Engineer: The target is the MDMPI C-terminal domain-containing protein from Streptomyces, possibly just one domain, and the binder is a 78-residue minibinder.

Target: MSSAPPDVECWHFLPAPSPLAFWARRQAHETAVHRADAESAHGTAPEELAAAVPRDFAADGVDELLLAFHARAKSKVRTETPRVLRVRATDTDDAVWTVRLSPEPPVAERGGTRDADCEVTGPVAQLYLALWNRLPFPAVTGDTALADLWREKSAIVLS

Starting design: MTRRNLRAYLEYMAEALLALSRSATNPRDRRFYLRSYRRLRRIVDRIERARDDREYEEALYSLKRALWAVYLFLEERQ

Computed backbone of the complex, before any changes:
């Protein structure tokens, strides 16, 4: 009998046990970002770096980064007062995220109707790499200091 | 997470490993990325062809080892 993912419950015996499917997701995105670093080091243009990332995969990567990775207590992306960052893809349906920033860990959700203090928009692959600090944000409106904060503080969390 | 979602992540990861092998400038890194790509592709095939829980679990165990190897290798490059 095959049950997917039965292995999620069976894979607790590692020093950093996470469900295999979640680990595969994490590793897939880590490897993709490493690819971008290697290609950038060889002079590959930003547009070509982004073109190598399929839209569905990029959207999943933004989702993982905002909803899971930075939701953890060790995220350094914080503001002293409540602020709202909006991430909006221009080329992918339903690819909008709203990130609430505060002295607590960021809280993100898909969609959202809050007025945003800052909005970053563009093709989803470019947003994906920009949120990983590998490309500049395509377009930034509103309080650009929030986009700067992301770039400054998000990289410290990566291990 | 479903088998389809797991396969999609592994396929994207495999494509990234292949691209890394083509970008690598030293032979050791190139060999690792290419072997990891091939290993991951074989594991995906085993997962897809598993006929029972035993074969499936063996394939997933191999996957775990392959993911761990890539994780450690990339950690050294950060």

How does it sit?

Analyst: Binder helices 1 and 3 lie along the target helix spanning L20 to H42. In helix 1, Y9 hydrogen-bonds to target R25 and D60, while M13, A16 and L20 cover the stretch from target Q27 to R35. Helix 3 adds mostly hydrophobic contacts, including target L20 and W23. All structures and effects here come from computation, not from experiment.

Engineer: What happens with R3H in the opening loop, plus Y9Q, A16H and L20Q in helix 1?

Analyst: The design ranks far lower and docks differently. Q9 bonds to target Q27 instead of R25 and D60, H16 moves to target W11, and Q20 leaves target H34 and R35. H3 has no stable contact. No single swap can be blamed.

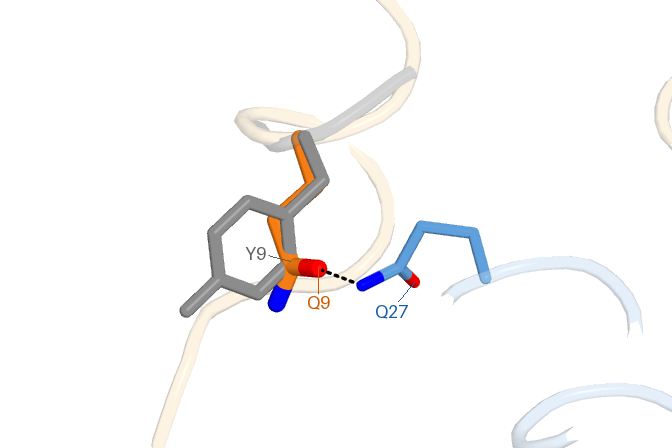
Y9Q near target Q27, with the old binder overlaid on the new pose, the old side chain gray, the new one orange and target residues blue. Only one of the repeated predictions is pictured each time, with dashes for its possible hydrogen bonds; the description keeps to bonds found in a majority of the models.

Engineer: And D53E, in helix 3?

Analyst: Predicted affinity is essentially unchanged. Neither acid holds a target contact, so the extra length seems immaterial. The starting design remains the working design.

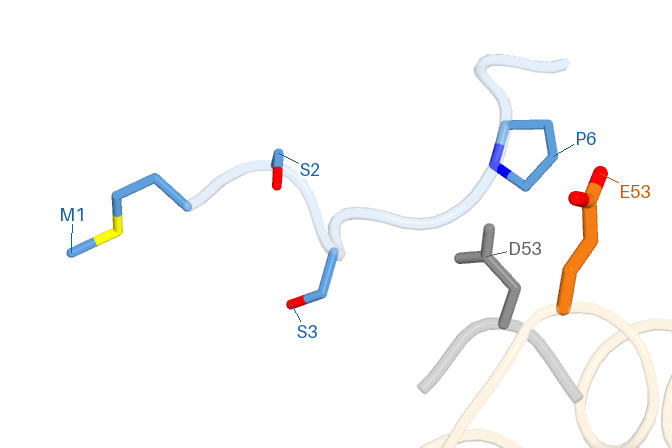
D53E with target M1, S2, S3 and P6.

Engineer: How about M13F and A19T in helix 1, with K64R and L67M in helix 3?

Analyst: Predicted affinity decreases sharply, and the binder sits differently. F13 lands on target L20, W23 and A24, while R64 reaches target T31, A32 and F57. T19 trades target R35 for P15, and M67 adds target A28. The bulky ring may fit methionine's site poorly, but it isn't tested alone.

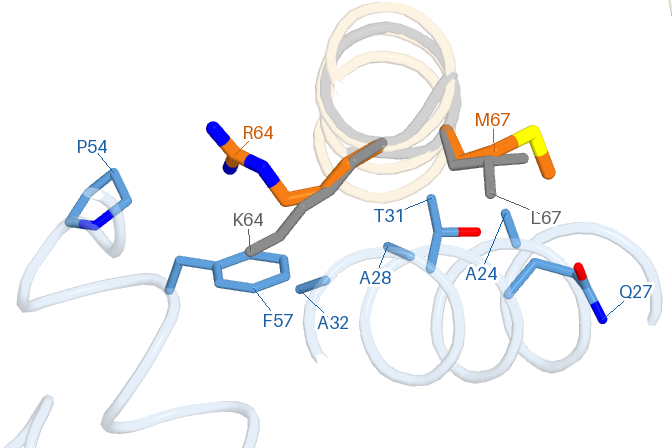
K64R and L67M around target A24, Q27, T31 and F57, with the old binder overlaid on the new pose.

Engineer: What about R3M and D52W in loops, L10R in helix 1 and L67F in helix 3?

Analyst: That ranks much lower. F67 keeps leucine's contacts with target A24 and Q27 and adds W23, while the other new side chains hold none. The contacts don't explain the drop.

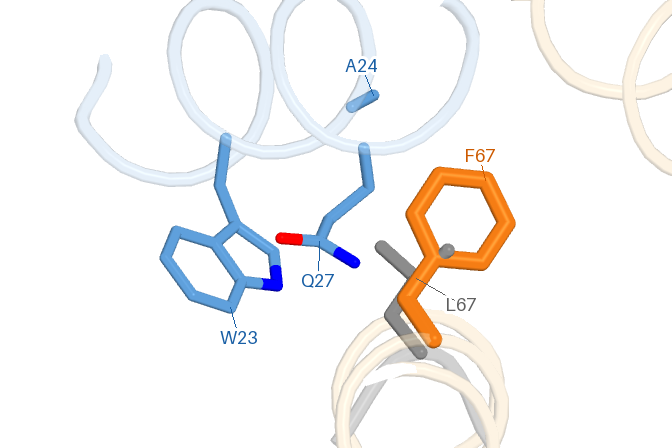
L67F with target W23, A24 and Q27, the old binder overlaid on the new pose.

Engineer: Take M13H on its own.

Analyst: It ranks about level, and isn't kept. Histidine covers target Q27, A28 and T31 as methionine does, adding a hydrogen bond to T31. Binder Y9 loses target A28, however, so gains and losses may cancel.

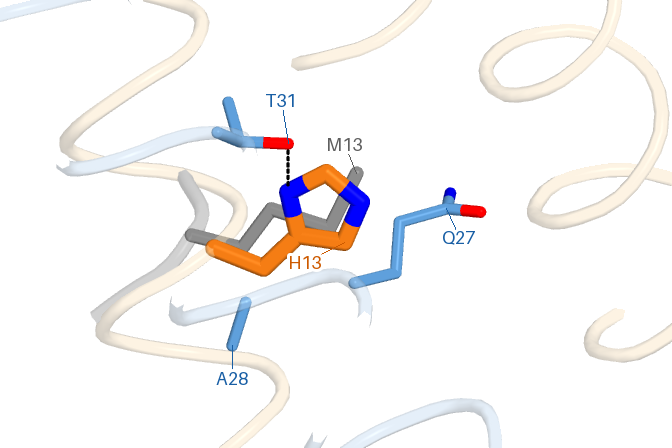
M13H with target Q27, A28 and T31.

Engineer: What does E15A do in helix 1?

Analyst: Predicted affinity decreases. Both residues only graze target R35, but glutamate carries the opposite charge to arginine, so removing it plausibly costs some attraction.

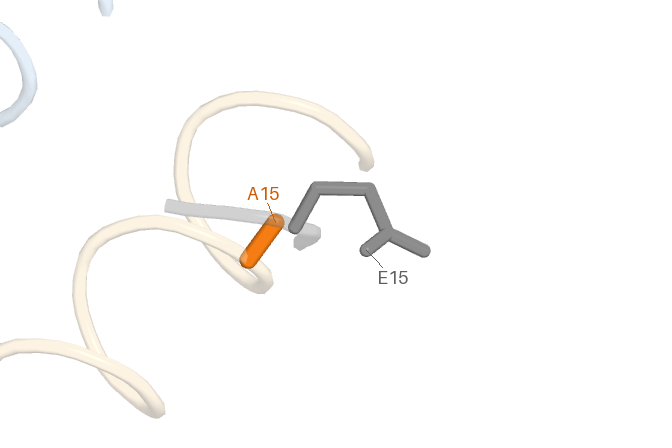
E15A, with no target residue near enough to draw.

Engineer: Consider A19N and L20S in helix 1, with V70K and L74R in helix 3.

Analyst: The design ranks far lower. N19 stays against target R35, but little S20 only brushes H34 and R35, where leucine rests firmly. R74 gives up target T31 and H34, and K70 remains marginal. Losing both leucines probably strips hydrophobic cover from this patch.

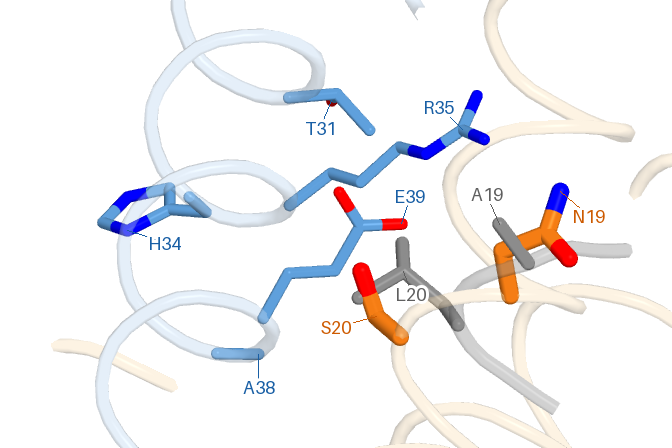
L20S and A19N near target T31, H34, R35, A38 and E39.

Engineer: And M1Q at the terminus, L10F and M13N in helix 1, and D53E?

Analyst: Predicted affinity decreases, with a different docking. Q1 loses target A21, and N13 leaves target Q27, A28 and T31 for W23. F10 skims target W23, and E53 meets target H42. Asparagine may be too short and polar for position 13, though the swaps are confounded.

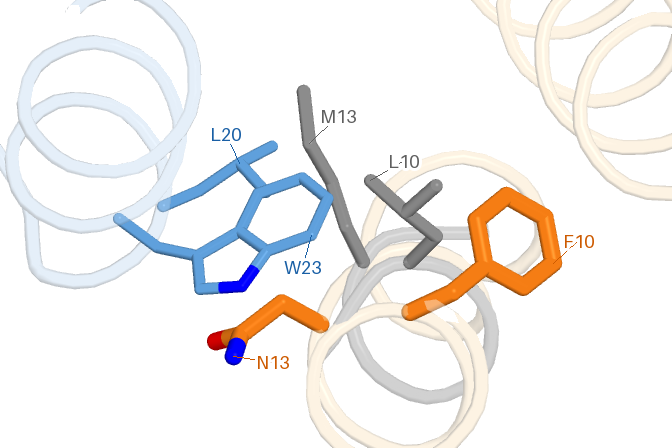
M13N and L10F near target L20 and W23, with the old binder overlaid on the new pose.

Engineer: What comes of Y9L, L17F, L20F and L67Q?

Analyst: They rank far lower, and no reliable placement emerges, so new contacts can't be read. All replace interface residues, and leucine cannot make Y9's hydrogen bonds.

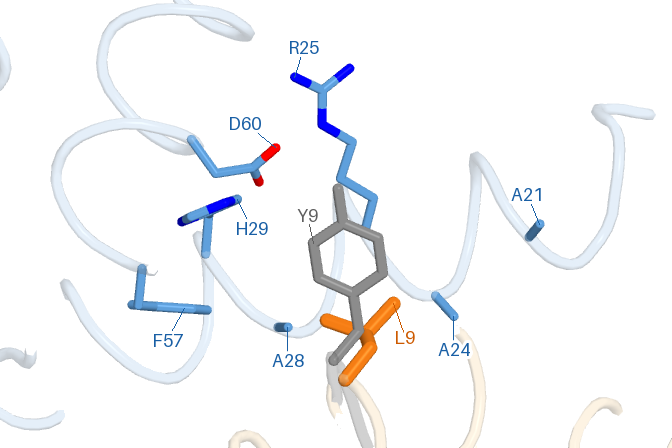
Y9L near target R25, A28 and D60, with the variant overlaid on the earlier design's pose.

Engineer: Does Y9T alone change anything?

Analyst: It ranks lower. Threonine touches target F57 but loses R25, A28 and D60, and new hydrogen bonds from binder Y12 don't compensate. Tyrosine apparently suits this site because its ring fills the space and carries the hydroxyl out to its partners.

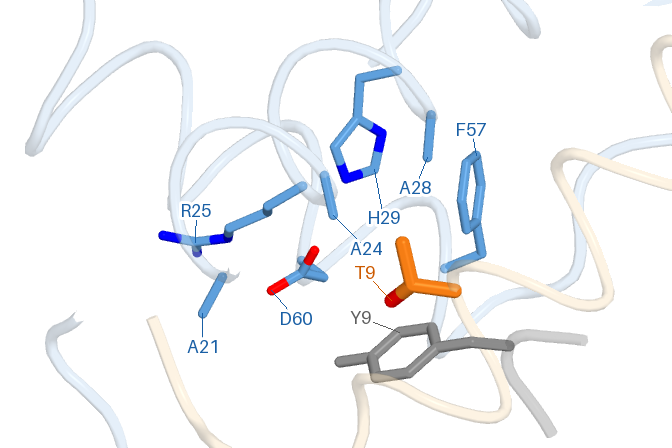
Y9T with target R25, A28, F57 and D60.

Engineer: How does E75Q, in helix 3, fare?

Analyst: Predicted affinity decreases. Glutamate has no stable contact, and glutamine merely grazes target S159. The binder moves, losing M1's contact with target A21 but gaining hydrogen bonds elsewhere, so the cause is unclear.

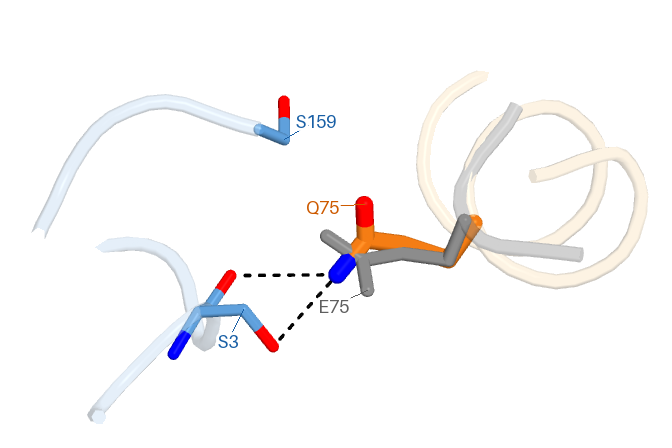
E75Q with target S3 and S159.

Engineer: And the loop swap D52T?

Analyst: The ranking holds steady. Neither side chain engages the target, and the working design is still the starting one.

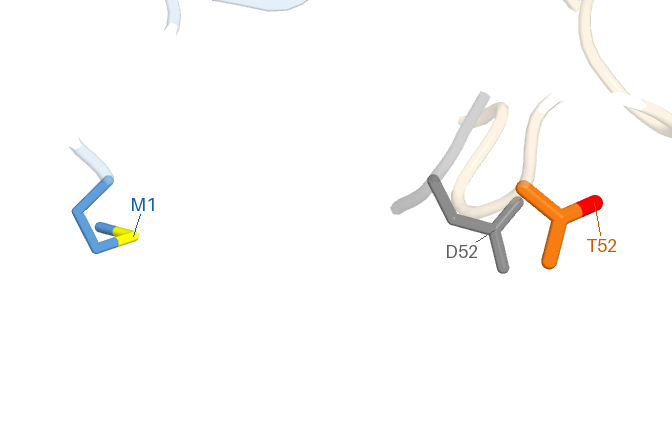
D52T with target M1.

Engineer: What about A8Y, in helix 1?

Analyst: Predicted affinity increases, and this becomes the working design. Alanine makes no lasting contact, whereas tyrosine lies against target F57 and hydrogen-bonds to its backbone and to target D56. A long aromatic with a polar tip seems well matched to an acid beside a phenyl ring.

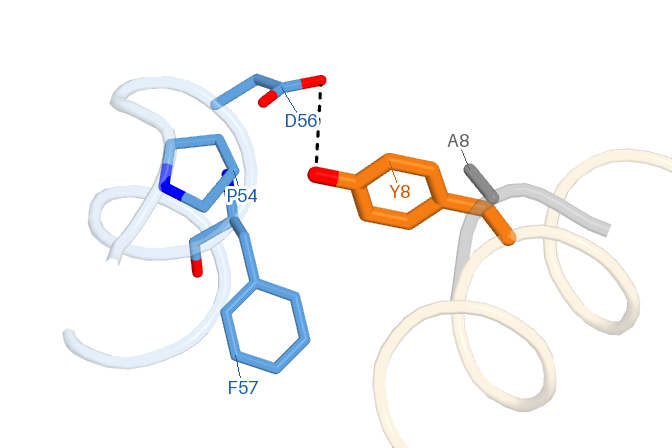
A8Y with target P54, D56 and F57.

Engineer: On that background, what does S23L do at the end of helix 1?

Analyst: It ranks about the same and isn't carried forward. Leucine keeps the backbone hydrogen bond to target H42 and adds packing against A38, E39 and H42. Binder Y8 loses its bond to target D56, perhaps offsetting that.

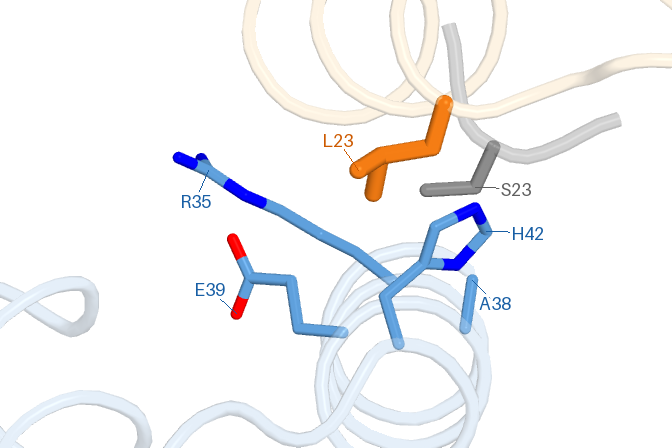
S23L with target R35, A38, E39 and H42.

Engineer: Take L6H, Y9N and A16P in helix 1, with L63V in helix 3.

Analyst: Predicted affinity decreases steeply, and the binder docks another way. N9 trades target D60 and its surroundings for Q27. P16 moves to target L20, V63 moves from there to target T31, and H6 makes only glancing contact. Losing tyrosine could contribute, as could proline, which disrupts helices.

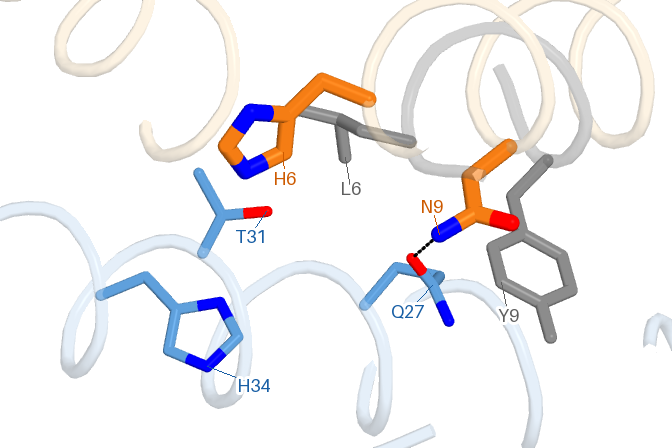
Y9N and L6H near target Q27, T31 and H34, with the old binder overlaid on the new pose.

Engineer: How about N5S in the opening loop, M13I and A16N in helix 1, and Y71G in helix 3?

Analyst: This ranks higher, and all of them enter the working design. Where alanine only rests against target T31 and R35, N16 hydrogen-bonds to both and to the backbone of A28. I13 keeps target Q27 and A28, exchanging T31 for A24, and binder E15 gains a salt bridge to target R35. Positions 5 and 71 have little contact before or after. The amide's ability to donate and accept hydrogen bonds is an appealing explanation, but no swap is isolated.

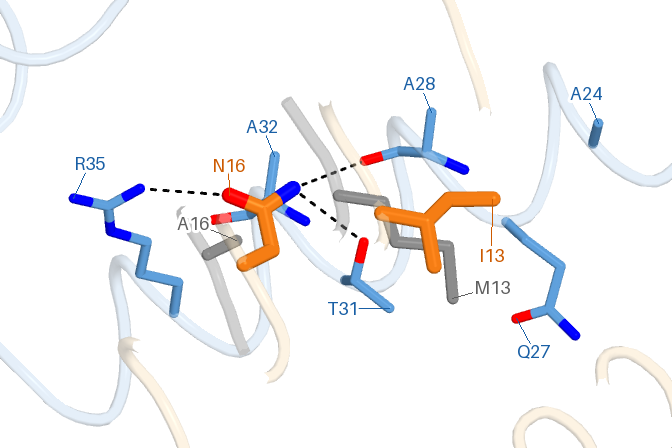
A16N and M13I with target A24, Q27, A28, T31, A32 and R35.

Engineer: What follows from L6Y in helix 1, T25Y in a loop, and Y56L and V70T in helix 3?

Analyst: The design ranks much lower. L6 nestles against target W11 and L20, while the larger Y6 loses W11 and reaches L14 and A21. The other positions have faint contact at most. Tyrosine may fit poorly here, or the loss may arise within the binder's fold.

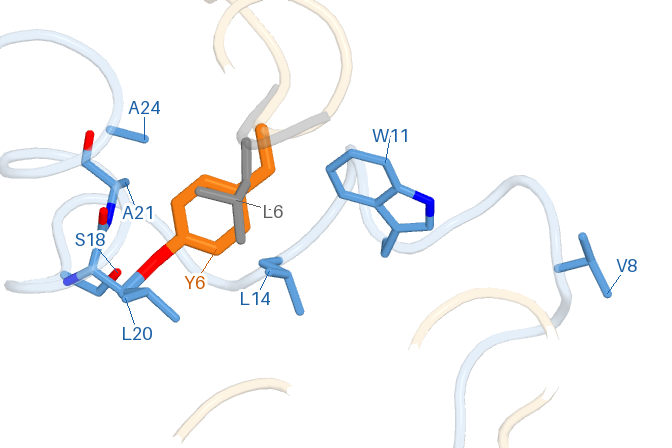
L6Y with target W11, L14, L20 and A21.

Engineer: And R3L, Y8F, L20P and R77E?

Analyst: Predicted affinity decreases. F8 still touches target D56 and F57 but lacks the hydroxyl for hydrogen bonding. P20 loses leucine's hold on target H34 and R35, and binder E15's salt bridge disappears. E77, in helix 3, loses a faint touch on target H34. L3 gains target A21, F22 and R25, apparently not enough to compensate.

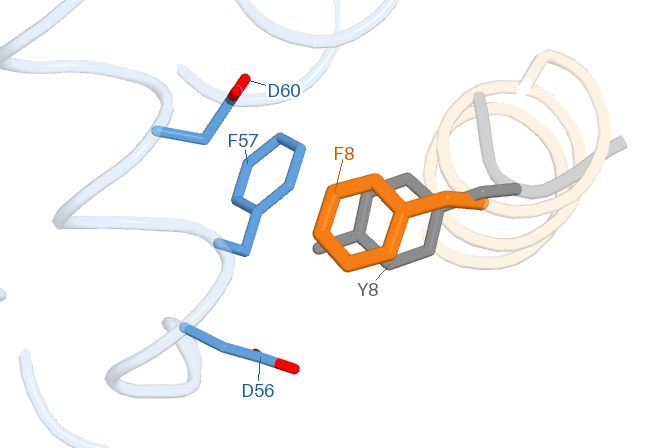
Y8F with target D56, F57 and D60.

Engineer: What about Y9H, E15Q, L20F and L74H?

Analyst: They rank far lower. H9 keeps the hydrogen bond to target D60 but loses the one to R25, and neutral Q15 cannot form the salt bridge to target R35. F20 retains target H34 and R35, while H74 loses target T31. Binder N16 also loses its bond to target A28, so several losses probably add up.

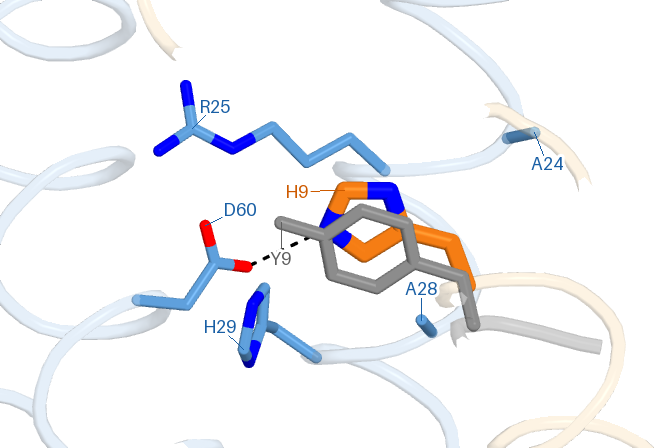
Y9H with target A24, R25, A28, H29 and D60.

Engineer: Which design comes out best overall?

Analyst: The one carrying N5S, A8Y, M13I, A16N and Y71G. It ranks far higher than the start, and its interface is predicted with confidence.

Final design: MTRRSLRYYLEYIAENLLALSRSATNPRDRRFYLRSYRRLRRIVDRIERARDDREYEEALYSLKRALWAVGLFLEERQ

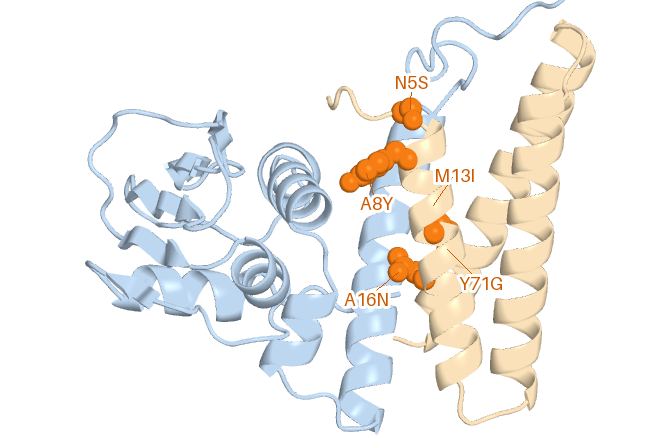
The final complex, with the target pale blue, the binder pale orange and side chains that differ from the start as orange spheres.

Engineer: So what does this target want from a binder?

Analyst: The predictions favor an interface led by helix 1, with tyrosine at binder position 8 for target D56 and F57, and at 9 for target R25 and D60. They also favor an acid at 15, facing target R35. Single swaps support each of those choices.

With less direct evidence, they favor asparagine at 16 for target A28, T31 and R35, and a medium-sized side chain such as isoleucine at 13. Leucines at binder 20 and 74 cover the area around target H34, while binder L6, L60, L63, L67 and W68 meet the hydrophobic surface around target L20, W23 and A24.

Avoid shortening Y9 or removing E15's charge. Prolines in helix 1 and polar replacements for the interface leucines also look unfavorable, though they appear only alongside other swaps. Conservative changes at binder 52 and 53 offer no predicted gain.